# Nanobody mutations at the surface of a bacterial DUF302 domain-containing protein

The surface covered by this nanobody, on a bacterial DUF302 domain-containing protein, consisted mainly of helices and neighbouring strands, with acidic side chains lying near aliphatic ones. Every complex described here was modelled, and every binding outcome is a prediction from those models, not a measurement.

Target sequence: MSAYGIRRILDVPYETAIEKITAALKEQGFGVLTEIDMKATLKKKLDVDVDQYVILGACNPHLAYTALQKEQEIGLLLPCNVIVYAHEGKSVVSILDPEVMMGVTDNDALKSIAGQAREKLEAALNMI

Starting nanobody: EVQLVESGGGLVQAGGSLRLSCVASGIIFNNFRQAWYRQPPGNERDWVATIRYDSTRYADSVKGRFTVSRDNAKNTLYLQMNSLEPEDTATYYCWDLIDAIWGQGTLVTVSS

Predicted starting complex, target first:
């Protein structure tokens, strides 16, 4: 378990876990903006086979806008990544902890935004 | 307004074929993930097939019988279902990742 993520293990198939977290994120105001399918990408680029793994970039526009007003280069730490991967017949959903990520900056103005983002992301995980 | 509308369901004999369509409005189908799910009577919604840029995936129960495809010019997702079995009886839904939305569903009944 990573020190920079918050996670939930689901007893549902990989594709169903993606649908469930996407719906839960939407309820918390986070929309999916980007998708990287790591299995497909690694097969295409390196011809290696790995288990199902997706990276989703999730964004709450209000929180992102507020963060941008306080830190012009905050886009280097956005969007909030969400991963879903298959593990031992179950699905793992893990979301970047925004308090850990924003903690790499020297900008204390981001602490409230990170706390709000973390609260909403934990609520999304608790819904699935 | 973003909408997904499924069609093409109906009653079919075991061994038969059906082609389902899902027409999107208010969005443009692109390289992002779309999927078909199905809900058998009295059961939870199960994943059937996924399509995204240059790849498709299928649930084990439908591999070799079902084919998902997409026509971006028509903003339409398809599910070709061959060699249908009574266990395929369900309401079929399409789903879009980016907008996190479902269609209304189209009923497929496979009689033995």
């Amino acid at each position: 378990m990573s020190a920079y993520g918050i996670r939930r293990i689901l007893d549902v198939p990989y594709e169903t876990a993606i649908e469930k977290i996407t719906a839960a994120l939407k309820e918390q105001g986070f929309g999916v903006l980007t998708e990287i399918d790591m299995k497909a990408t690694l097969k295409k680029k390196l011809d290696v086979d790995v288990d199902q793994y997706v990276i989703l970039g999730a964004c709450n526009p209000h929180l992102a806008y507020t963060a941008l007003q306080k830190e012009q280069e905050i886009g280097l730490l956005l969007p909030c990544n969400v991963i879903v991967y298959a593990h031992e017949g179950k699905s793992v959903v893990s979301i970047l902890d925004p308090e850990v990520m924003m903690g790499v900056t020297d900008n204390d103005a981001l602490k409230s935004i990170a706390g709000q983002a973390r609260e909403k992301l934990e609520a999304a995980l608790n819904m699935i | 307004e973003v909408q997904l509308v499924e069609s093409g369901g109906g009653l079919v004999q075991a061994g038969g074929s059906l082609r389902l369509s899902c027409v999107a409005s208010g969005i443009i189908f692109n390289n992002f993930r779309q999927a078909w799910y199905r809900q058998p009577p009295g059961n939870e919604r199960d994943w059937v097939a996924t399509i995204r840029y240059d790849s498709t995936r299928y649930a084990d129960s439908v591999k070799g019988r079902f084919t998902v495809s997409r026509d971006n010019a028509k903003n339409t997702l398809y599910l070709q279902m061959n060699s249908l079995e009574p266990e395929d009886t369900a309401t079929y839904y399409c789903w879009d990742l980016i907008d996190a939305i479902w269609g209304q569903g189209t009923l497929v009944t496979v009689s033995s």

Numbering runs sequentially along each chain and follows no antibody scheme. Each candidate was compared with the parent sequence, meaning the best design up to that point.

## N30T, F32L and L97R

N30T and F32L in CDR1, with L97R in CDR3, were expected to reduce affinity sharply. In the parent sequence, L97 rested against target T22, V32 and E35, while N30 and F32 made little or no contact. Arginine may have suited that partly hydrophobic site poorly, but the candidate could not be placed reliably and was dropped.

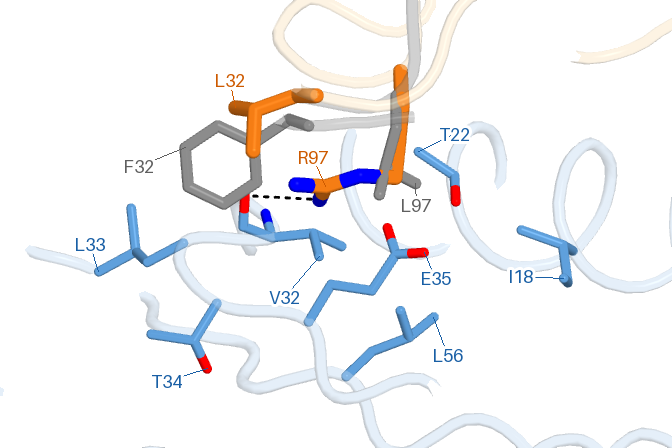
L97R and F32L near target T22, V32 and E35, with old side chains gray, new ones orange and target residues blue. Each close-up shows one of several predicted models, with close polar atoms joined by dashes; the discussion ignores those that don't recur across predictions.

## R33K and L97P

With R33K and L97P, the modelled interaction became much weaker. Binder R33 in CDR1 had formed salt bridges with target E15, E35 and D37. Lysine keeps the charge but lacks arginine's broad hydrogen-bonding group, and proline constrains a loop's backbone. Without a dependable pose, neither could be singled out.

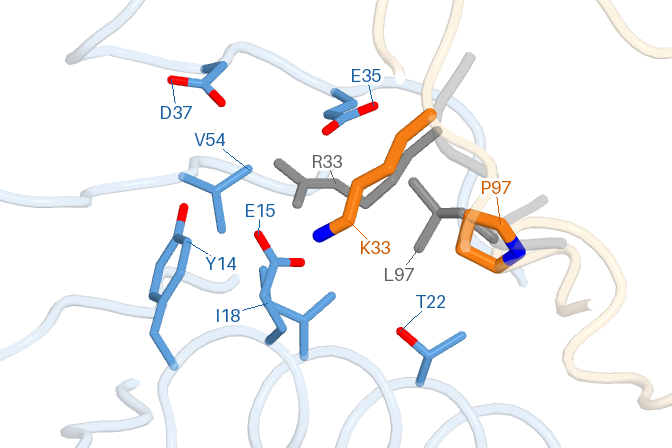
R33K and L97P laid onto the parent's pose, near target E15, T22, E35 and D37.

## R57Y, W95I and D99W

A large loss of affinity was predicted for R57Y, W95I and D99W. Binder R57 in CDR2 had paired with target E15. In CDR3, W95 had covered target E19 and T22, and D99 had made a backbone hydrogen bond to target K26. Shrinking the tryptophan plausibly cost packing, although the new arrangement was uncertain.

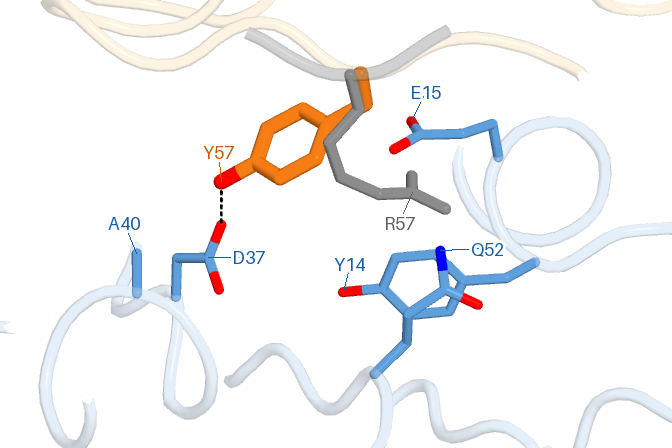
R57Y beside target E15 and Q52.

## F32W, R33F and R52Y

The aromatic mutations F32W, R33F and R52Y greatly weakened the modelled interaction. Both arginines had formed salt bridges with target E35, which neutral rings cannot do. No convincing pose emerged, so lost charge pairing was only a possible explanation.

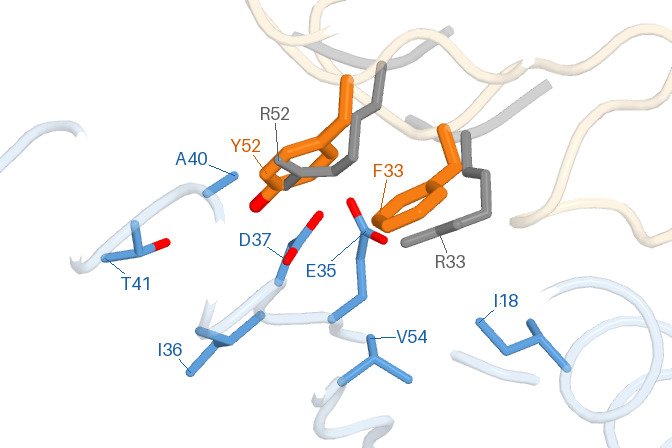
R33F and R52Y near target I18, E35 and D37.

## F32Y, Y53T and L97R

F32Y, Y53T and L97R were expected to reduce affinity, leaving the starting nanobody as the parent sequence. Binder F32 and Y53 had only grazed the target, so suspicion fell on replacing the well-packed L97 with a charged residue. The model was too uncertain to confirm this.

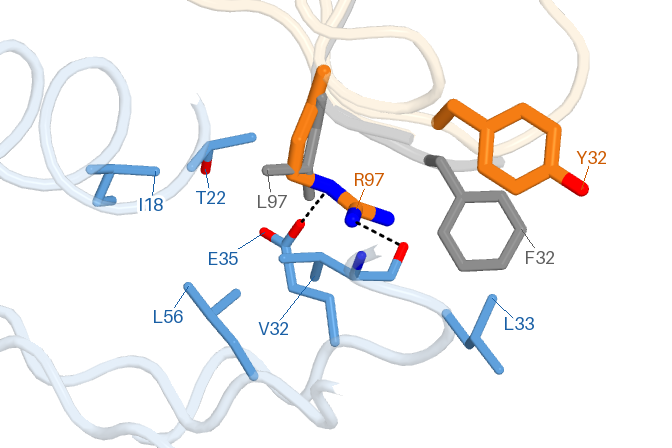
L97R and F32Y near target T22, V32, L33 and E35.

## F32L, R57D and I98A

F32L, R57D and I98A were expected to enhance affinity, and all were carried forward. Binder L32 packed against target E35, which phenylalanine had only brushed, and binder R52 replaced R33 in packing there. However, D57 gave up the salt bridge to target E15, and A98 kept little contact with target V32. The contacts did not fully explain the gain.

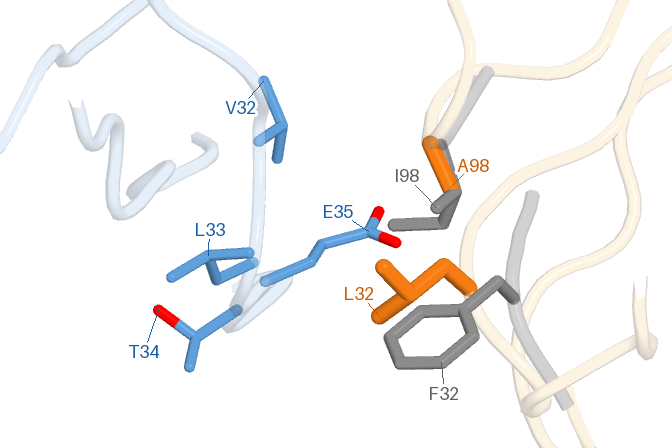
F32L and I98A beside target V32, L33, T34 and E35.

## L32W, R33K and R52K

The modelled interaction got far weaker with L32W, R33K and R52K. In the parent sequence, L32 lay against target E35, R33 engaged the acidic cluster, and R52 paired with target D37. The candidate kept its charges yet had no reliable pose, suggesting that arginine's geometry mattered or that tryptophan was too bulky.

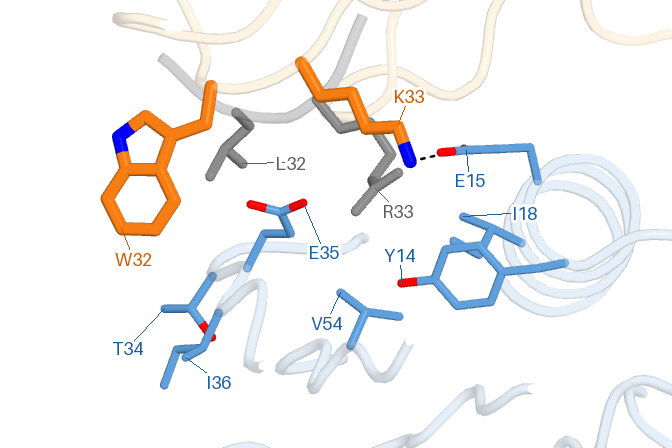
R33K and L32W near target E15, I18, T34 and E35.

## R52N and D54A

R52N and D54A, both in CDR2, strengthened the modelled interaction and entered the parent sequence. Salt bridges to target D37 and K44 disappeared, but N52 hydrogen-bonded to target E35 and D37. The unchanged binder Y53 now packed against target E35 and I36 and bonded to the backbone of D37. Shorter neighbours may have let the tyrosine settle in, outweighing the lost charge pairs and a lost hydrogen bond from binder W102 to target E19.

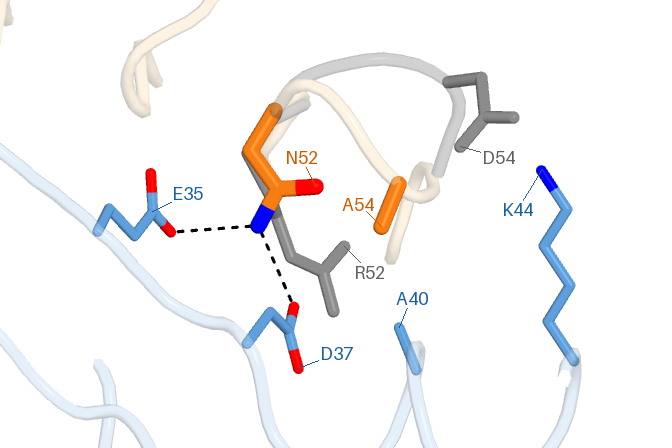
R52N and D54A near target E35, D37, A40 and K44.

## I28T, Y53G and L97N

Predicted affinity fell steeply with I28T, Y53G and L97N. Glycine removed the tyrosine's packing and its hydrogen bonds to target D37 and T41. N97 gained a hydrogen bond to target T22 but lost leucine's contacts with V32, E35 and L56, probably a poor trade. Binder position 28 had no lasting contact in either form.

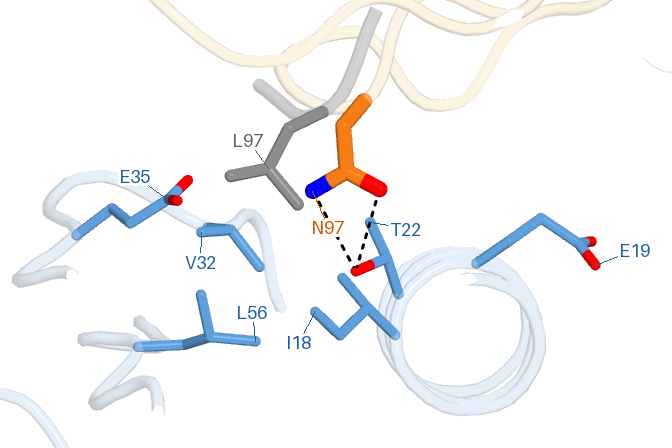
L97N among target T22, V32, E35 and L56.

## L32F, Y53Q and I101K

Combining L32F, Y53Q and I101K gave a weaker modelled interaction. Binder F32 still found packing along target V32 to T34, but Q53 held none of the tyrosine's contacts. K101 in CDR3 also brought a positive charge close to target K26, where repulsion may have added to the loss.

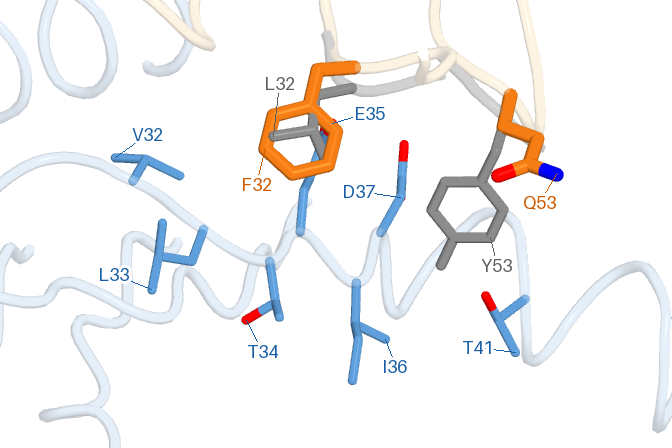
L32F and Y53Q along target V32 to D37 and near T41.

## Y53W, D57A and L97Q

Y53W, D57A and L97Q were expected to reduce affinity. Binder W53 only skimmed the tyrosine's site, suggesting that an aromatic ring was not sufficient. Q97 lost contact with target E35 and L56, and binder R33 lost its salt bridge to target D37. Removing the negative charge of D57 near target E15 evidently did not compensate.

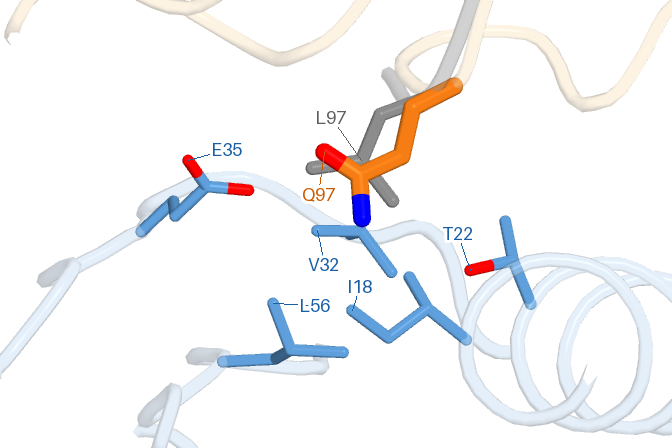
L97Q beside target T22, V32, E35 and L56.

## R33S, N52D and L97Y

A much weaker modelled interaction followed R33S, N52D and L97Y. Serine could not replace arginine's salt bridges, aspartate added negative charge where asparagine had bonded to target E35 and D37, and tyrosine may have crowded the leucine's site. These remained inferences, as no trustworthy pose was obtained.

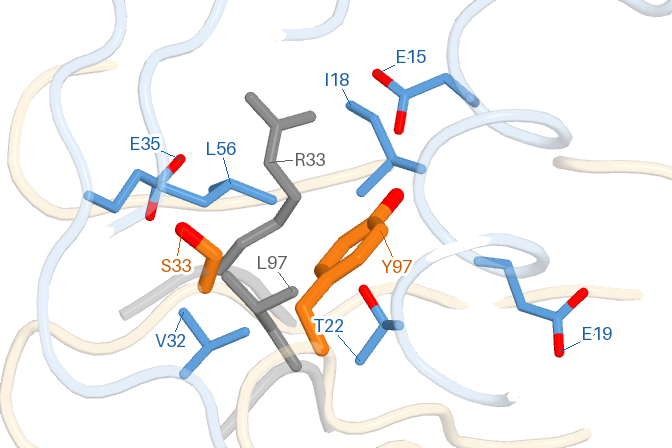
L97Y and R33S overlaid on the parent's pose, near target E15, T22, V32 and E35.

## N31D, L32S and L97M

N31D, L32S and L97M raised predicted affinity, giving a new parent sequence. M97 retained leucine's contacts with target T22, V32, E35 and L56, and its flexible hydrophobic chain may have fitted them better. D31 and S32 made no stable contact. Binder R33 regained packing on target E35 but lost its backbone hydrogen bond there and its bridge to D37, while binder Y53 lost its bond to target T41. The contacts alone left the improvement unexplained.

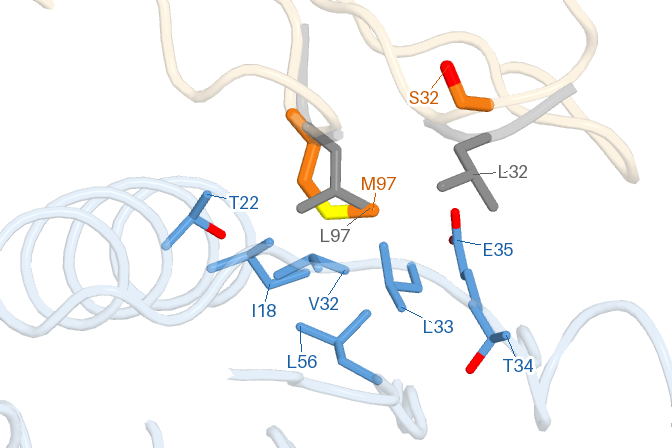
L97M and L32S near target T22, V32, T34, E35 and L56.

## S32L, M97N and D99E

The modelled interaction weakened with S32L, M97N and D99E. Binder L32 picked up packing on target T34, and E99 preserved the backbone hydrogen bond to target K26. N97 again engaged only target T22, making the loss of methionine's wider packing the likeliest cause.

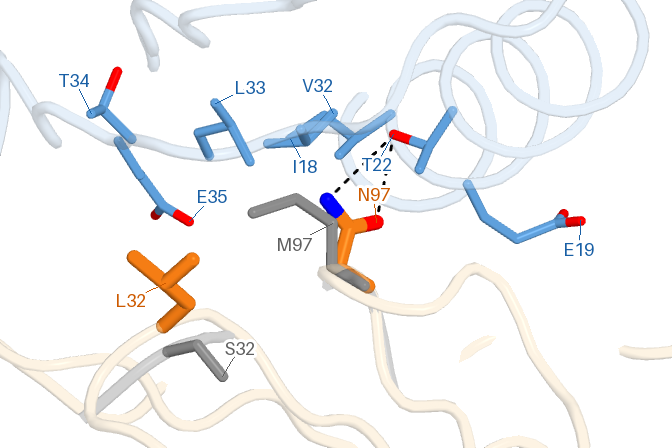
M97N and S32L near target T22, V32, T34 and E35.

## S32L, Y53G and M97N

S32L, Y53G and M97N were expected to reduce affinity substantially. Binder L32 and G53 made no persistent contact, N97 reached only target T22, and binder N52 lost its hydrogen bond to target D37. This candidate differed from the previous one in carrying Y53G instead of D99E, so the larger drop pointed to the missing tyrosine.

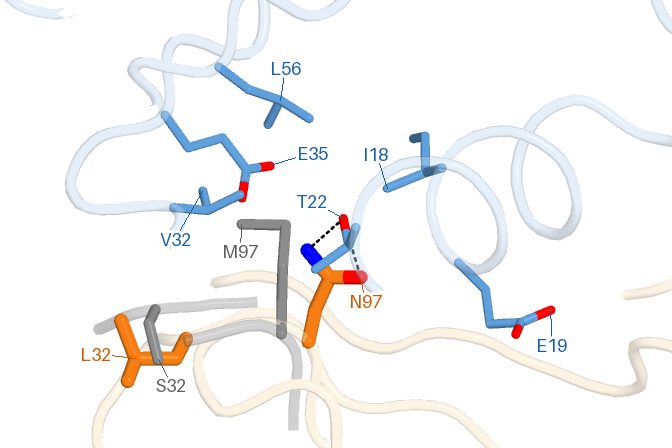
M97N and S32L with target T22, V32, E35 and L56.

## N52Y, Y53Q and A100V

With N52Y, Y53Q and A100V, predicted affinity dropped markedly. Binder Y52 packed on target E35, D37 and A40 and bonded to the E35 backbone, while V100 added contact with target A23. However, Q53 disengaged and binder M97 lost target V32. A tyrosine at the adjacent position apparently could not stand in for Y53.

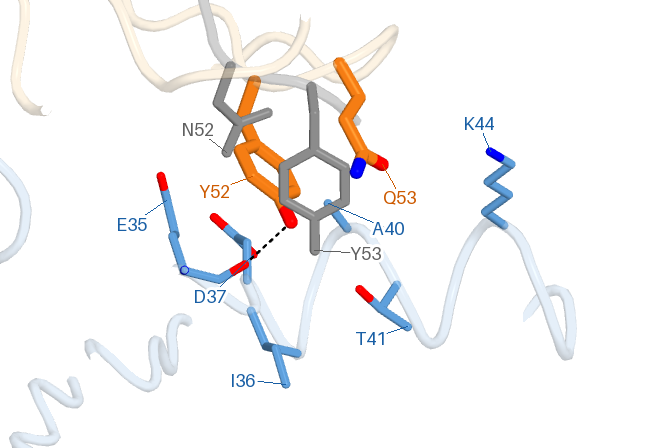
N52Y and Y53Q near target E35, I36, D37 and A40.

## The resulting design

The best design was the candidate that introduced N31D, L32S and L97M. Relative to the start, it carried N31D, F32S, R52N, D54A, R57D, L97M and I98A. Its interface was predicted with confidence, and its modelled interaction was far stronger.

Final sequence: EVQLVESGGGLVQAGGSLRLSCVASGIIFNDSRQAWYRQPPGNERDWVATINYASTDYADSVKGRFTVSRDNAKNTLYLQMNSLEPEDTATYYCWDMADAIWGQGTLVTVSS

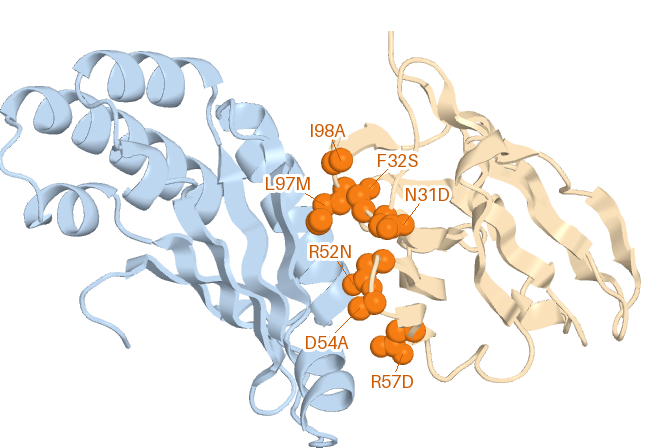
The whole final complex, with the target pale blue, the binder pale orange and side chains that differ from the start as orange spheres.

## What this target wants from a binder

The predictions favored binder R33 against target E15 and E35, a neutral hydrogen-bonding N52 beside a small A54, and Y53 lying along target E35 to D37. At binder position 97, they favored methionine or leucine, reaching target T22, V32, E35 and L56. Because mutations came in groups, these individual preferences are inferences.

Supporting contacts came from binder Y37, W47 and T50 around target E15, binder W95 and W102 on target E19, and binder D99 and A100 at target K26. Improved designs managed without the original salt bridges from binder positions 52, 54 and 57, so an acidic surface did not simply call for more positive charge.

The predictions went against candidates that replaced R33 or Y53, or put a polar, charged, aromatic or proline residue at 97. On thinner evidence, they also disfavored shrinking binder W95 or placing lysine near target K26.